# Designing a minibinder for an organic solvent tolerance-like protein

The target is an organic solvent tolerance-like N-terminal domain-containing protein from Gammaproteobacteria, possibly shown here as a single domain.

Target sequence: MKSWKQMFYRSFLLFLLFFLASKASSTEYEIQAEMVEIDTEKNFIKYLEKVTFNSNEISFKANELIVNQNNEQIDASGSPIELSFRENGEKINGQANKLQIIQNTLFLRDNVIIFRQGNEIKTQEVKIILKEND

Starting binder, 89 residues: MARIIIVVYNVRILSTRLDGDEITIELEDPNGERATITIDLGSDEPDVQLYEYLADDGRVVIFDAETGELIAEGRYRYRPPRSLRALER

The site centers on target strand residues E30 to D39, together with N43, F44, I45 and Y47 and loop residues T40, E41 and Q69. The binder's first strand pairs with the target backbone, and its second strand lies alongside.

All structures and effects on binding here are a model's predictions, not measured results. Each mutant carries replacements in the binder and is compared with the parent, the best design so far.

## Mutant 1: R12K

Problem: Binder R12, in the second strand, hydrogen-bonds to target Q32. How does R12K bind compared with the parent?

Solution: It is predicted to bind about as well, and the parent stays. Lysine only grazes target Q32 and A33, so the hydrogen bond seems to add little.

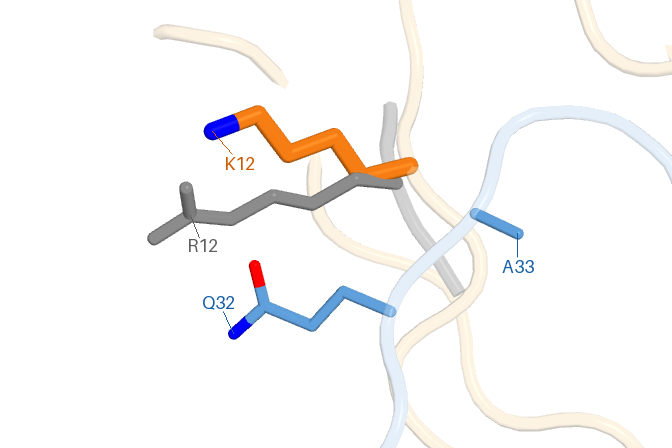
R12K beside target Q32 and A33, with the old side chain gray, the new one orange and target residues blue. Throughout, dashed lines are the polar contacts of just the one model drawn; the text counts only contacts that most of the models share.

## Mutant 2: L18I

Problem: Binder L18, in the second strand, rests against target I38 and T40 and makes a backbone hydrogen bond to Q69. What does L18I do to binding?

Solution: Improvement is predicted, and this mutant becomes the parent. Isoleucine keeps those contacts and adds target N43 and I45, while binder I4 reaches target I38 and binder I23 reaches target T40. Branching nearer the backbone probably suits both the strand and this partly hydrophobic patch.

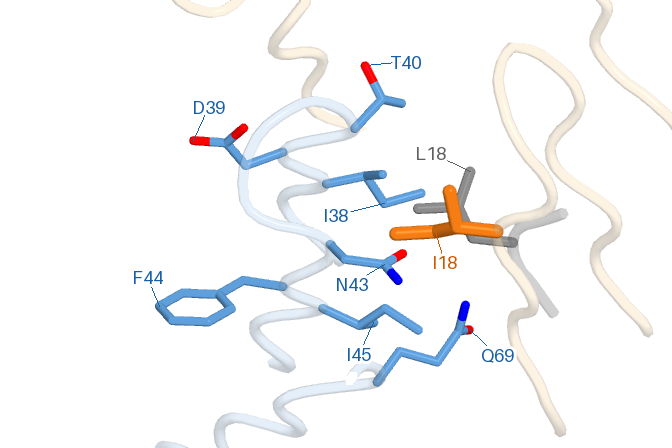
L18I with target I38, T40, N43, I45 and Q69.

## Mutant 3: R3I

Problem: Binder R3, in the first strand, forms a salt bridge with target E37 and lies against D39. Is R3I likely to harm binding?

Solution: Yes, it is likely harmful, and it is dropped. Isoleucine touches both acidic residues but cannot pair with their charge, a plausible cause. Binder I18 and I23 also lose target T40, although binder M1 gains a hydrogen bond to it.

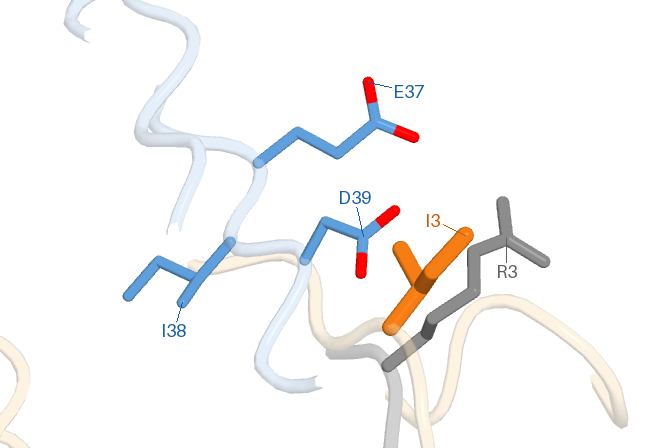
R3I with target E37, I38 and D39.

## Mutant 4: I18S

Problem: Binder I18 sits against target I38, T40, N43 and I45, with a backbone hydrogen bond to Q69. Which way does I18S push binding?

Solution: Downward, by prediction, so I18 stays. Only the bond to target Q69 survives, and binder I23 loses target T40. Serine is probably too small and polar to cover the patch.

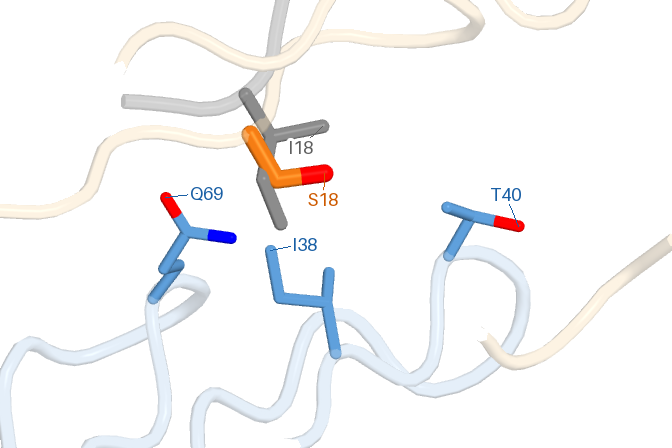
I18S with target I38, T40 and Q69.

## Mutant 5: A2T+I5L

Problem: Binder A2, in the opening loop, hydrogen-bonds through its backbone to target T40 and touches E41. Binder I5, in the first strand, meets target M35 and E37. Would A2T+I5L make a poorer binder?

Solution: No, it is expected to be about as good, and the parent stays. Both new residues keep the old contacts, though binder I4 loses target I38. Backbone bonds and similar hydrophobic bulk may explain the tolerance.

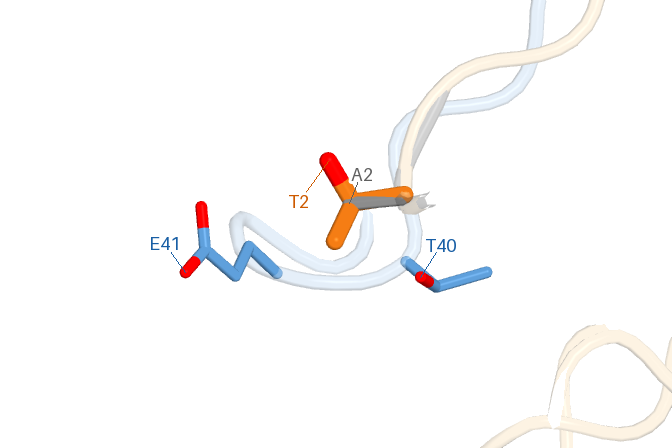
A2T with target T40 and E41.

## Mutant 6: A2N+I18W

Problem: Binder A2 meets target T40 and E41, and binder I18 covers the patch around target I38 and I45. Does A2N+I18W favor or disfavor binding?

Solution: It strongly disfavors predicted binding and is discarded. Asparagine adds a hydrogen bond to target E41. Tryptophan still covers the patch but loses the backbone bond to target Q69, while binder T16 loses target I38 and binder I23 loses target T40. The large ring may wedge its neighbors away, although neither replacement is tested alone.

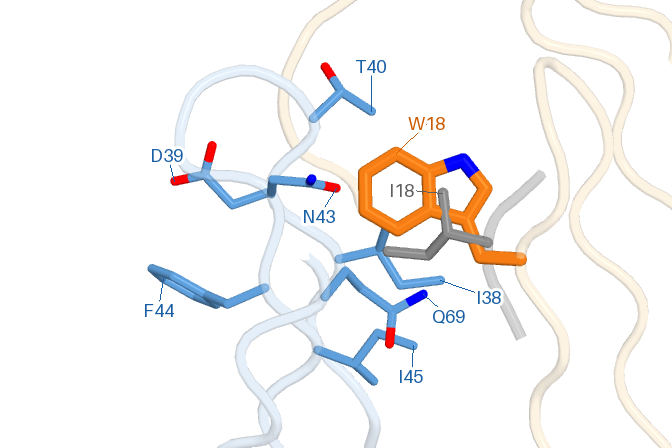
I18W with target I38, T40, N43, I45 and Q69.

## Mutant 7: R3E+I6N

Problem: Binder R3 pairs with target E37 and touches D39. Binder I6, in the same strand, has both a backbone bond and side-chain contact with target V36. How does R3E+I6N compare with the parent?

Solution: It is predicted to bind far more weakly and is dropped. No reliable bound arrangement emerges, so its contacts are unknown. Glutamate could repel the target's acids, and asparagine could weaken the strand or its hydrophobic contact, but the effects cannot be separated.

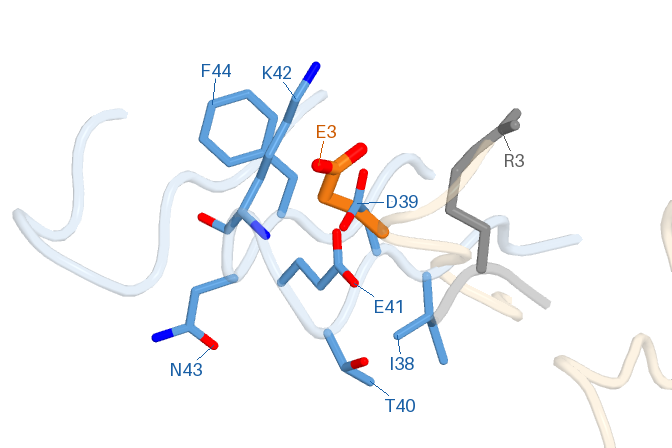
R3E on the parent's pose, with target residues I38 to F44.

## Mutant 8: V8N

Problem: Binder V8, in the first strand, pairs its backbone with target E34 and leans against it. What does V8N do to binding?

Solution: Decline, predicted to be steep, so V8 stays. Asparagine keeps the local contacts, but binder I13 loses its backbone bond to target A33 and its contact with M35, and binder A2 loses target E41. Valine may help hold the neighboring strand in place.

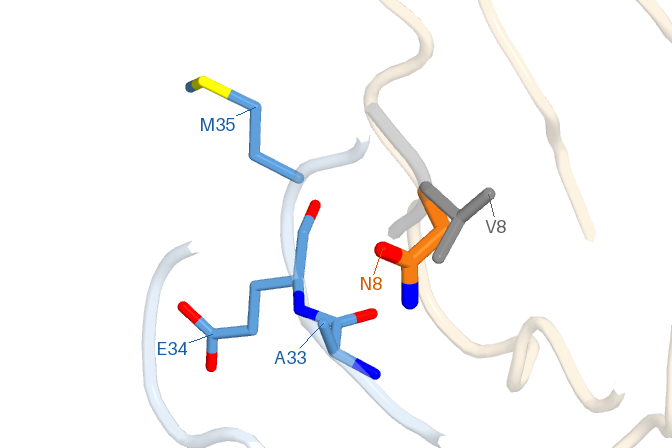
V8N with target A33, E34 and M35.

## Mutant 9: I18H

Problem: Binder I18 contacts target I38, T40, N43, I45 and Q69. Is I18H likely to harm binding?

Solution: Yes, it is likely very harmful, and it is set aside. Histidine touches target T40 and hydrogen-bonds to N43 and Q69, but leaves I38 and I45. Binder I23 again loses target T40. Polar bonds apparently cannot replace the hydrophobic fit.

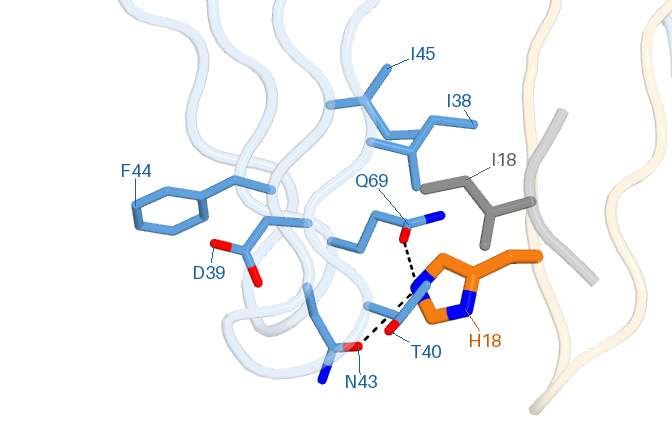
I18H with target I38, T40, N43, I45 and Q69.

## Mutant 10: A2T+L14V

Problem: Binder A2 meets target T40 and E41, while binder L14, in the second strand, lies against target Q32. Which way does A2T+L14V push binding?

Solution: Upward, by prediction, and both replacements join L18I in the new parent. Threonine keeps alanine's contacts, and valine touches target E30 as well as Q32, though binder I4 loses target I38. Valine's preference for strands may help. A2T also appears in the neutral mutant 5, which hints at L14V, but neither is tested alone.

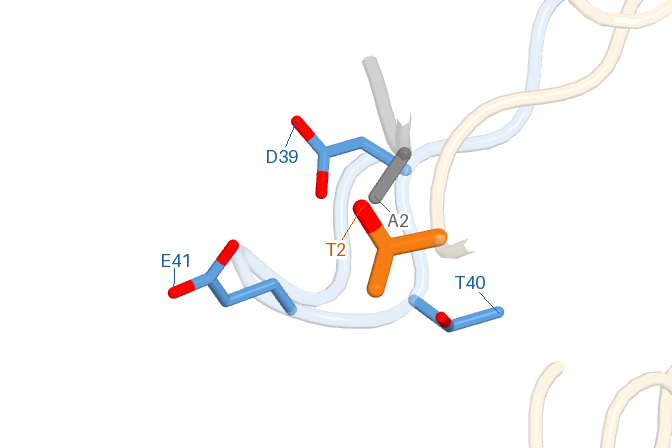
A2T with target D39, T40 and E41.

## Mutant 11: R12K

Problem: In the new parent, binder R12 both hydrogen-bonds to target Q32 and rests against it. Would R12K now make a poorer binder?

Solution: No, predicted binding is about the same, and R12 stays. Lysine again only brushes target Q32 and A33, suggesting that close contact here is dispensable.

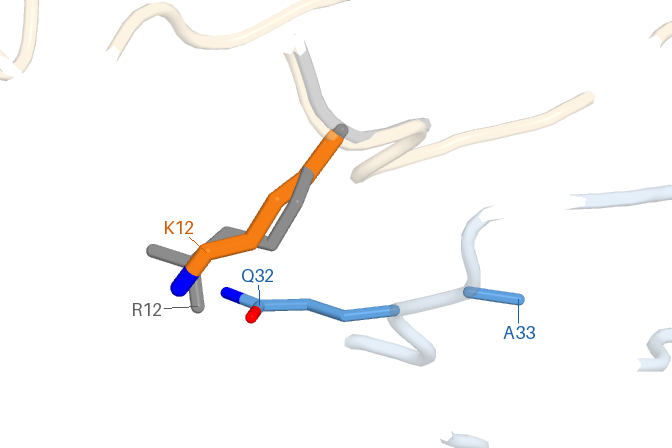
R12K with target Q32 and A33.

## Mutant 12: V14R+I18P

Problem: Binder V14 touches target E30 and Q32, and binder I18 covers target I38, T40, N43 and I45. Does V14R+I18P favor or disfavor binding?

Solution: It is computed to disfavor binding strongly and is dropped. Arginine forms a salt bridge with target E30, but binder R34 loses its own, and binder R12 gains a bond to the backbone of target K50. Proline touches only target I45 and Q69, without the backbone bond, and binder I23 loses target T40. Lacking an amide hydrogen, proline probably disrupts the strand, though V14R may share responsibility.

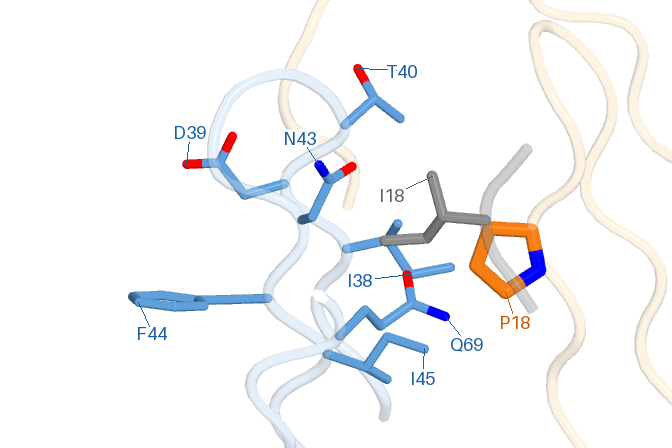
I18P with target I38, T40, N43, I45 and Q69.

## Mutant 13: A86F

Problem: Binder A86, in the helix near the chain's end, has no lasting contact with the target. How does A86F compare with the parent?

Solution: It is predicted to bind much as the parent does and is not kept. Phenylalanine makes no lasting contact either, presumably because it lies too far away.

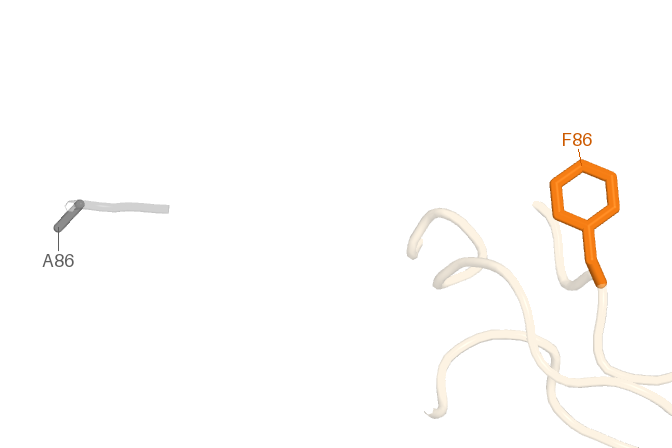
A86F, with no target residue close enough to draw.

## Mutant 14: R3K+D21E

Problem: Binder R3 pairs with target E37 and touches D39, while binder D21, in a loop, skims target T40. What effect does R3K+D21E have on binding?

Solution: None to speak of is predicted, so the parent stays. Lysine preserves the salt bridge and the contact with target D39, while glutamate makes no persistent contact. Either positive side chain seems to serve at position 3.

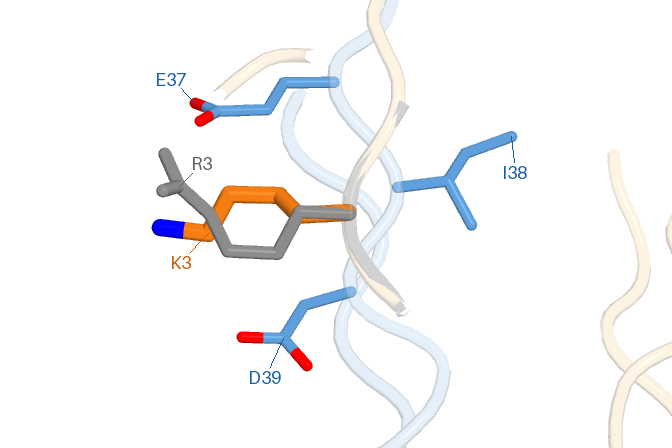
R3K with target E37, I38 and D39.

## Mutant 15: V8H

Problem: Binder V8 has a backbone bond and side-chain contact with target E34. Is V8H likely to harm binding?

Solution: Yes, it is likely very harmful, and V8 stays. Histidine gives up target E34 and bonds to the backbone of A33. Binder I13 loses target A33 and M35, and binder I6 loses side-chain contact with target V36, though binder I4 regains target I38. As with asparagine, replacing valine seems to unsettle the surrounding strands.

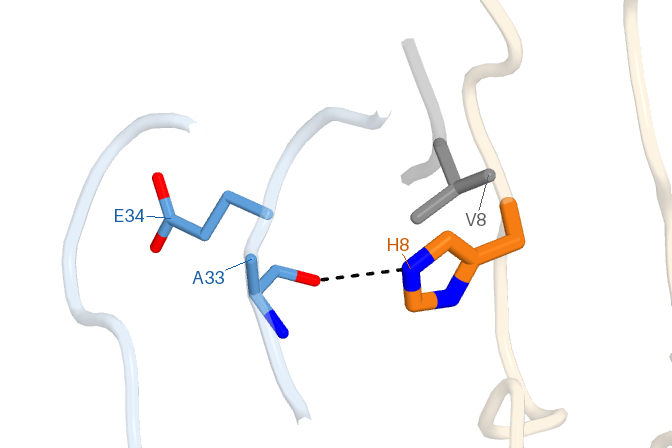
V8H with target A33 and E34.

## Mutant 16: R12V+D21Y

Problem: Binder R12 hydrogen-bonds to target Q32, and binder D21 skims target T40. Which way does R12V+D21Y push binding?

Solution: Predicted binding stays about level, and the parent is retained. Valine only grazes target Q32 and A33, and tyrosine only grazes T40. Both positions appear peripheral.

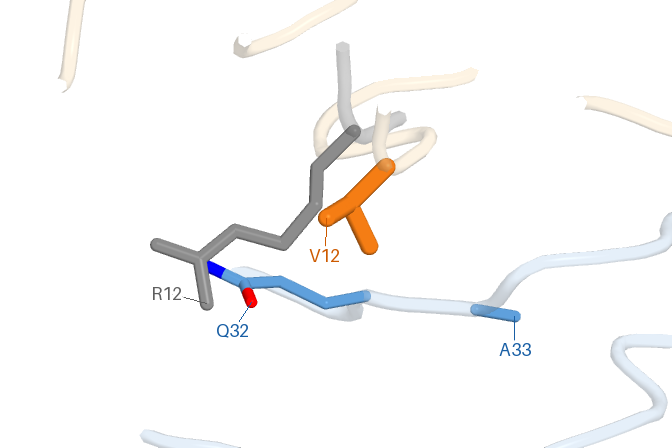
R12V with target Q32 and A33.

## What this target wants

The best design is mutant 10, carrying A2T, L14V and L18I. It is predicted to bind far better than the starting binder, with a confidently modelled interface.

Final sequence: MTRIIIVVYNVRIVSTRIDGDEITIELEDPNGERATITIDLGSDEPDVQLYEYLADDGRVVIFDAETGELIAEGRYRYRPPRSLRALER

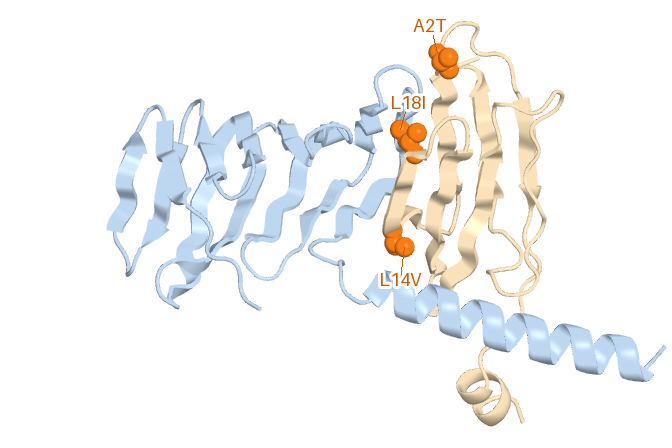
The final complex, with the target pale blue, the binder pale orange and the side chains that differ from the start as orange spheres.

The predictions favor intact backbone pairing, with binder positions 2, 4, 6, 8 and 13 bonded to target T40, I38, V36, E34 and A33, respectively. Valine is favored at position 8, where asparagine and histidine both dislodge binder I13.

At binder position 18, they favor a branched hydrophobic side chain against target I38 and I45, isoleucine more than leucine. Serine and histidine fare poorly there, as do the double mutants containing tryptophan or proline. Position 3 favors arginine or lysine opposite target E37 and D39. Threonine at 2 and valine at 14 are favored as a pair, while positions 12, 21 and 86 tolerate the changes tried.

Above all, the predictions argue against removing the positive charge at position 3, or gaining a polar contact at the expense of strand pairing and hydrophobic fit.